Side-chain preferences of a nanobody designed against a UspA family protein

The surface covered by the binder consisted of two helical stretches and their neighbouring loops on a nucleotide-binding universal stress protein of the UspA family, from the Rhizobium/Agrobacterium group. It presented lysines and arginines, several small uncharged residues and an acidic edge. The binder was a nanobody of 118 residues, numbered sequentially rather than by an antibody scheme.

Target sequence: MYKRIIAAVDIAKMDRAKRILCRADALADEDGEVIVMSVIEDVPGYLVADLAQDYVDRAIMTAEKKLEELCAKTGIRAVVEVRAGKCASAILTVAGERDADLIVLGSHVPDISNYFLGANADRIVRHARCSVLIDRH

Starting nanobody: QVQLVESGGGLVQAGGSLRLSCAASRSISRISLMGWYRQAPGKQRELVADITSAGFADYADSVKGRFTIARDNAKNTAYLQMNSLKPEDTAVYYCNALLSKSSEADLWGQGTQVTVSS

Here is the predicted structure of the unmutated complex.
Amino acid sequence: MYKRIIAAVDIAKMDRAKRILCRADALADEDGEVIVMSVIEDVPGYLVADLAQDYVDRAIMTAEKKLEELCAKTGIRAVVEVRAGKCASAILTVAGERDADLIVLGSHVPDISNYFLGANADRIVRHARCSVLIDRH
Amino acid sequence: QVQLVESGGGLVQAGGSLRLSCAASRSISRISLMGWYRQAPGKQRELVADITSAGFADYADSVKGRFTIARDNAKNTAYLQMNSLKPEDTAVYYCNALLSKSSEADLWGQGTQVTVSS
Repeated sequence: MYKRIIAAVDIAKMDRAKRILCRADALADEDGEVIVMSVIEDVPGYLVADLAQDYVDRAIMTAEKKLEELCAKTGIRAVVEVRAGKCASAILTVAGERDADLIVLGSHVPDISNYFLGANADRIVRHARCSVLIDRH
Repeated sequence: QVQLVESGGGLVQAGGSLRLSCAASRSISRISLMGWYRQAPGKQRELVADITSAGFADYADSVKGRFTIARDNAKNTAYLQMNSLKPEDTAVYYCNALLSKSSEADLWGQGTQVTVSS
């Protein structure tokens, strides 16, 4: 069992986020900590700097609220973490900061073979210093 | 240990209904997520519906409005009511459960065949 698990989710896909969080909870030790996190990547490039910061701040607040609601709907006690930046880099940074021993990711594989991971999942698997689980359908 | 026992599959004509059941041998409070997957021959297994211990349900787009998942805590049982069945719903349906704070991986039922004739 794992002591500190990162459940990395996409708030645009809350049905899949639910399963990822439940998977992390299933694998945690009785006193283990689950950290549910998402990353804000998409800042419109046409925004000037002060509008971009307001956008990021509002996106973080929205994501935090969605993750808190997810915890309530699943009955799972988890620490909510939202970061802005590049997805794989942010997840790896949080895993290091929190001394995670597992990262749980969803698989968003297209309708081609399961031969390839998505770019973020591939980078996380290559660079993580802990175990990585890809939750497939 | 938890045992998953599926029932309710069978042969039905298009437009008909079936109700699948999945009984878990442990208290429902220890099952964080319970649901149904299906797999047709030559196809990938796909999620049909799942439901949390708090009663929050999700559905695949292909079954929304036709299928309803429910959970009976007193019986440690999940149900999938399948209405307005179509030939493309033909598959083996598998129950799946995730246990909270457990050393066990996913629990899977044996699968039950659903065949929808045209």

All structures, and all effects on binding, were computed rather than measured. Each mutant was built on the best design so far, the incumbent, and compared with it.

The first mutant combined Ser100Trp and Lys101Leu in CDR3. Ser100 had hydrogen-bonded to target Asp25, while Lys101 had made a salt bridge and a backbone hydrogen bond with that aspartate and rested against target Ala28. Against the target, the pair made for a far worse predicted binder. No reliable pose emerged, possibly because two hydrophobic side chains had replaced the aspartate's polar partners.

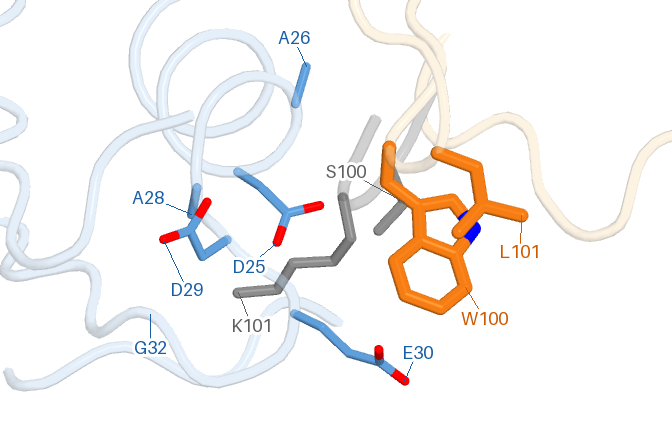
Ser100Trp and Lys101Leu laid onto the earlier pose near target Asp25, Ala28 and Glu30, with old side chains gray, new ones orange and target residues blue. The close-ups each come from a single predicted structure, whose polar contacts are dashed; the text follows the consensus of the predictions, so the two can differ.

Leu33Phe in CDR1 was paired with Leu98Asp in CDR3. Both leucines had touched target Cys22, with Leu33 also meeting target Arg19 and Leu98 target Arg23. Grafting these edits onto the incumbent greatly loosened its predicted grip, and the complex could not be modelled with confidence. Crowding at position 33 or burial of a charge at 98 could have been responsible.

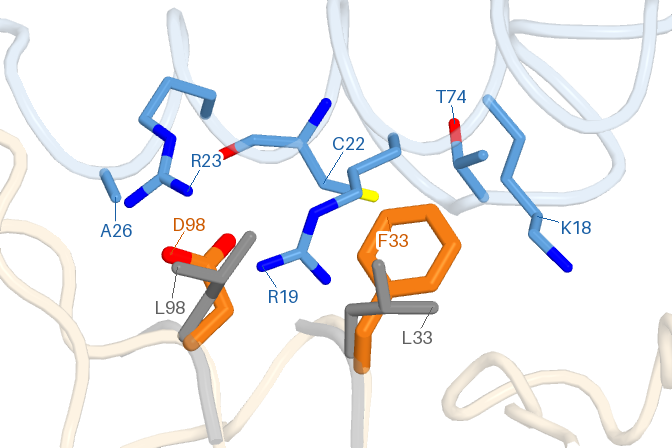
Leu33Phe and Leu98Asp laid onto the earlier pose beside target Arg19, Cys22 and Arg23.

Leu33Phe then appeared with Ser102His, which replaced a CDR3 serine bonded backbone to backbone with target Ala26. This mutant was predicted to bind far more weakly and had no dependable placement. The recurrence suggested limited room at position 33, although the phenylalanine was never tested alone.

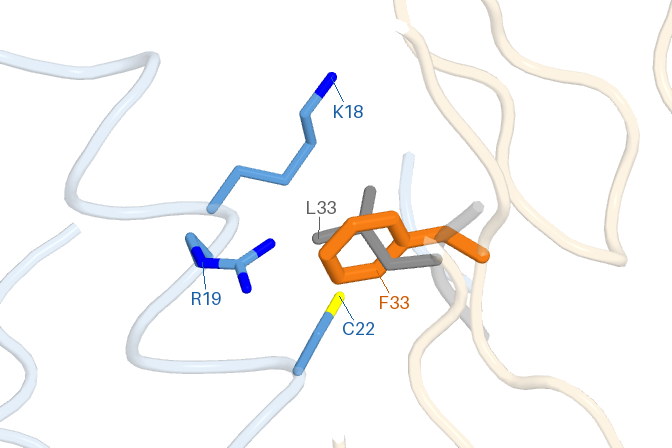
Leu33Phe beside target Lys18, Arg19 and Cys22.

Ser32Ala removed the hydroxyl from a CDR1 residue that had only grazed target Cys22 and Asp25. The computed verdict was neutral, and the incumbent stayed. The alanine made no persistent contact, and CDR3 lost hydrogen bonds to target Asp25 and packing against target Met1, which suggested some tolerance in how that loop sat.

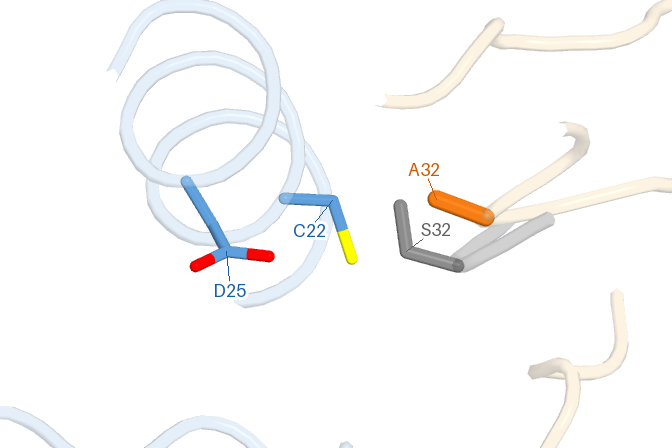
Ser32Ala near target Cys22 and Asp25.

Lys101Met changed only the lysine that had paired with target Asp25 and leaned on target Ala28. It made for a much poorer predicted binder, with no reliable pose. Since methionine keeps much of lysine's length but lacks its charge, the positive tip probably mattered beside the target's acidic edge.

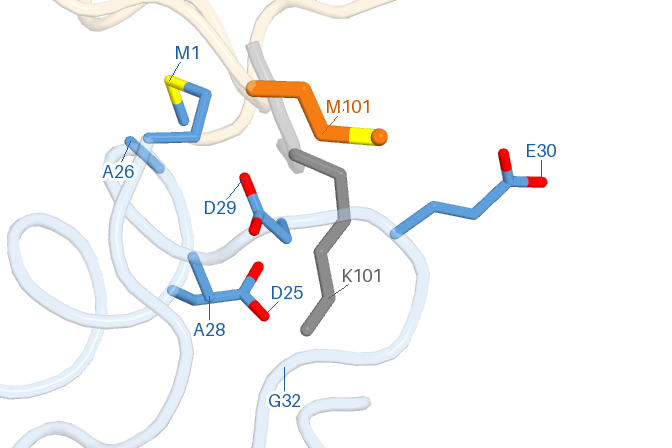
Lys101Met near target Asp25, Ala28, Asp29 and Glu30.

Asn96Asp altered a CDR3 residue that had hydrogen-bonded to target Arg19. Adding it to the incumbent left the modelled grip about the same, and it was not kept. The hydrogen bond became a salt bridge, and binder Gln44 came to touch target Asp111. The cost of stripping water from a carboxylate may have offset the added attraction.

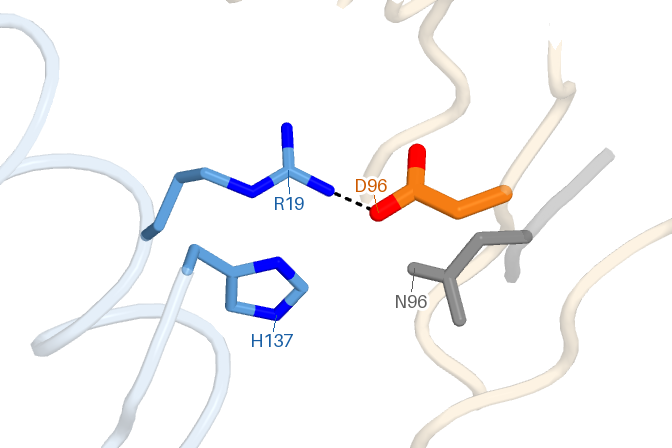
Asn96Asp with target Arg19 and His137.

Asp50Gly and Lys101Asp replaced two salt-bridging residues, the CDR2 partner of target Lys18 and the CDR3 partner of target Asp25. The mutant was expected to bind far worse, and its position on the target was uncertain. Placing an acid beside other acids was a plausible cause, while the effect of Asp50Gly could not be separated out.

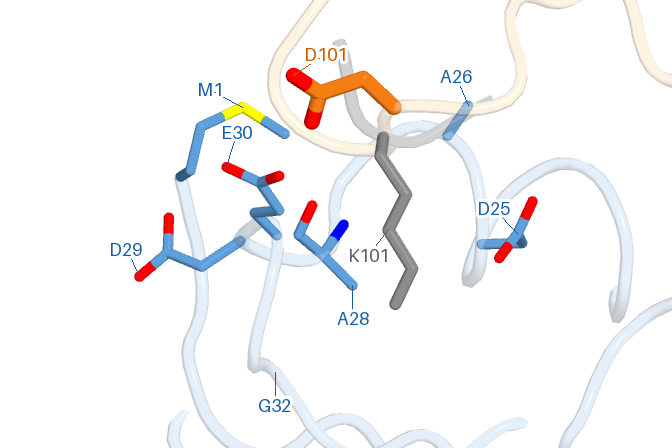
Lys101Asp laid onto the earlier pose near target Asp25, Asp29 and Glu30.

Thr52Ser came with Ser103Val. In CDR2, Thr52 had lain against target Lys18 and Thr74 and hydrogen-bonded to the backbone of target Lys73; in CDR3, Ser103 had touched target Met1. The computed verdict was a loss, without a trustworthy pose. Threonine's methyl group may have helped to seat CDR2, but the valine could also have contributed.

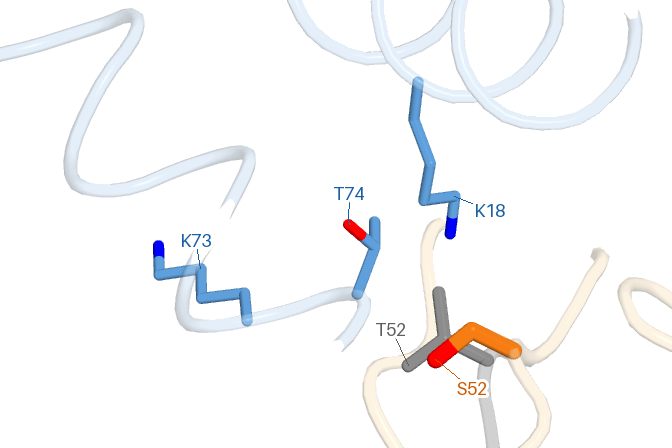
Thr52Ser among target Lys18, Lys73 and Thr74.

Gly55Arg put a long, charged side chain at a CDR2 position with no lasting target contact. It made for an essentially unchanged binder in the prediction, so the starting design remained the incumbent. The arginine found no steady partner either and presumably faced solvent.

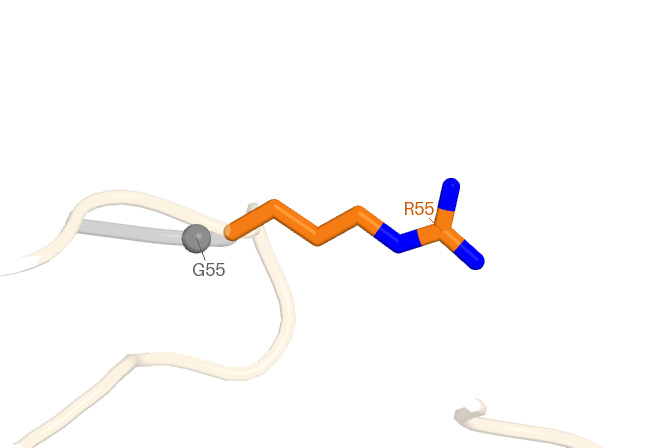
Gly55Arg, with no target residue close enough to be drawn.

Leu98Phe and Asp106Glu enlarged two CDR3 residues. The leucine had rested on target Cys22 and Arg23, and the aspartate had formed salt bridges with target Arg19 and Arg23. Grafting the pair onto the incumbent improved its predicted grip, and both edits were carried forward. Phe98 spread across target Arg19, Cys22, Arg23 and Ala26, while Glu106 kept both bridges. Binder Ser53 gained a hydrogen bond to the backbone of target Thr74, and binder Ala105 met target Ala26 and Leu27, although binder Ser103 drew back from target Met1. The ring probably covered the helix more fully, but the longer acid may have shared the credit.

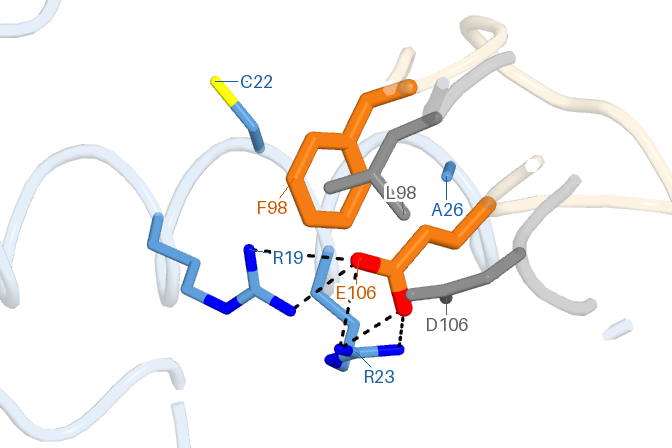
Leu98Phe and Asp106Glu beside target Arg19, Cys22, Arg23 and Ala26.

Phe98Ile and Leu99Val exchanged that ring and its neighbour, which had just brushed target Ala26. This mutant was predicted to bind less well and was set aside. Ile98 no longer reached Ala26, and Val99 remained marginal. Binder Ser53 lost its new hydrogen bond, and binder Lys101 lost its backbone bond to target Asp25 and its packing against target Glu30. Two smaller, beta-branched residues may have covered less surface and shifted the loop.

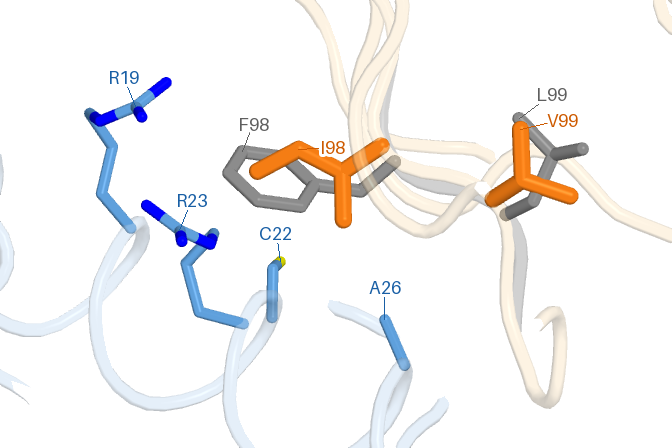
Phe98Ile and Leu99Val near target Arg19, Cys22, Arg23 and Ala26.

Ala54Val enlarged a CDR2 residue lying against target Lys73. The computed verdict was a gain, and this mutant became the incumbent. Valine had the same partner, so the contacts did not explain the result, though it may have fitted more closely along the lysine's hydrocarbon stem.

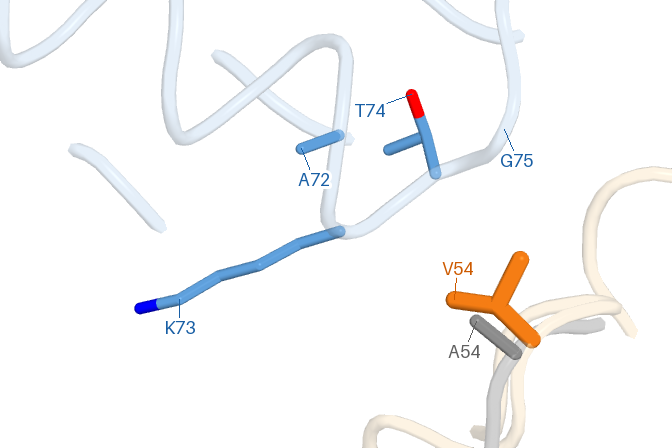
Ala54Val beside target Ala72, Lys73, Thr74 and Gly75.

Asp58Glu lengthened a CDR2 acid salt-bridged to target Lys18, and Leu99Lys replaced the CDR3 leucine that skimmed target Ala26. Together they loosened the incumbent's modelled grip and were not retained. Both contacts survived, but binder Lys101 lost its backbone bond to target Asp25. Either edit might have displaced CDR3 slightly from the helix.

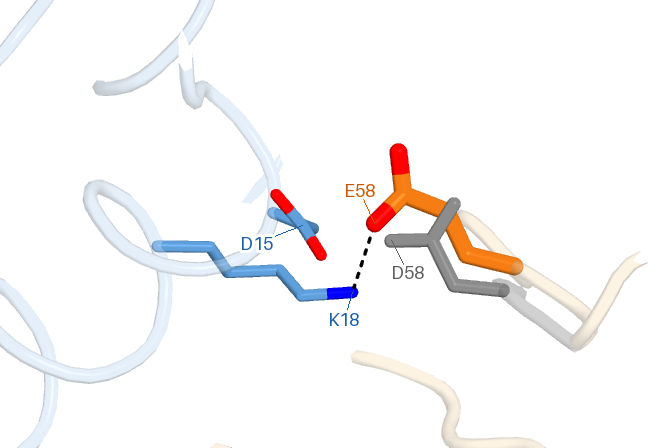
Asp58Glu with target Asp15 and Lys18.

Ser102Trp changed the CDR3 serine whose backbone bonded to that of target Ala26. The mutant was expected to bind worse, and the incumbent stood. Tryptophan made only glancing contact with target Met1 and Ala26, and the backbone bonds from binder positions 101 and 102 both disappeared. A bulky ring apparently did not suit this close approach, consistent with the earlier histidine mutant.

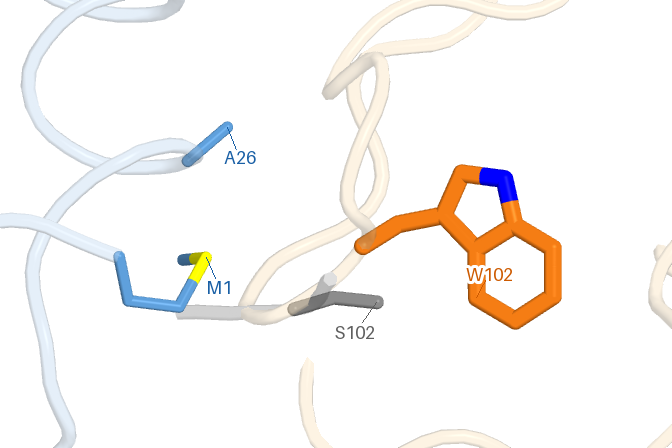
Ser102Trp near target Met1 and Ala26.

Ser53Met in CDR2 and Ser103Pro in CDR3 replaced serines that had lightly touched target Thr74 and Met1, respectively. This mutant was predicted to bind better, and both edits were kept. Met53 settled against target Gly75 and binder Val54 reached target Thr74, while Pro103 stayed peripheral and binder Ala105 lost contact with target Leu27. Broader CDR2 packing was a likely cause, although proline might also have stiffened CDR3.

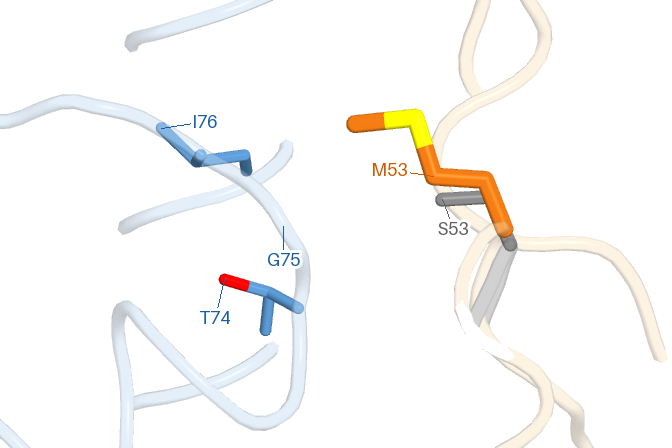
Ser53Met beside target Thr74, Gly75 and Ile76.

That mutant was the best design overall, carrying Ser53Met, Ala54Val, Leu98Phe, Ser103Pro and Asp106Glu. Its interface was modelled with confidence, and its predicted binding was far better than that of the starting nanobody.

Final nanobody: QVQLVESGGGLVQAGGSLRLSCAASRSISRISLMGWYRQAPGKQRELVADITMVGFADYADSVKGRFTIARDNAKNTAYLQMNSLKPEDTAVYYCNAFLSKSPEAELWGQGTQVTVSS

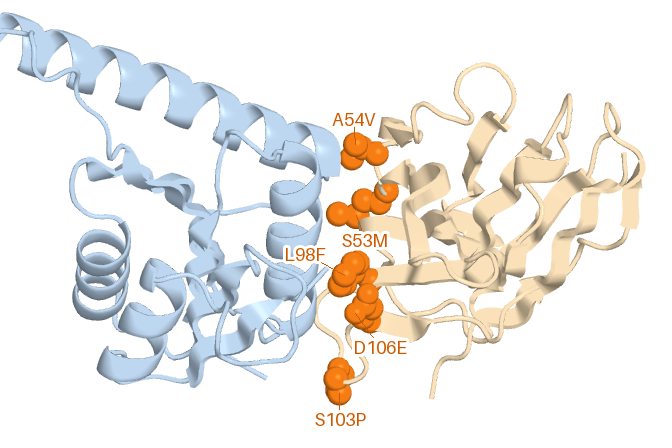
The whole final complex, with the target pale blue, the binder pale orange and side chains that differ from the start as orange spheres.

Taken together, the predictions favored a binder that matched the target's charges and added nonpolar packing around them. Binder Asp50 and Asp58 paired with target Lys18, binder Glu106 bridged target Arg19 and Arg23, and binder Tyr37 and Asn96 hydrogen-bonded to Arg19. Along target Asp25 and Ala26, the favored CDR3 kept serines at 100 and 102 and a lysine at 101. That lysine finally reached target Asp29 and Glu30 in place of its original salt bridge, while keeping its backbone bond to Asp25.

For packing, the predictions favored leucine at binder position 33 and phenylalanine at 98 over target Cys22, with binder Thr52, Met53, Val54 and Phe56 covering target Lys73 to Gly75. Among the gains, only Val54 was tested in isolation. The clearest things to avoid were removing the positive charge at binder position 101 and placing a bulky ring at 102. Paired edits also argued, less securely, against a ring at 33 and an acid or a smaller branched residue at 98.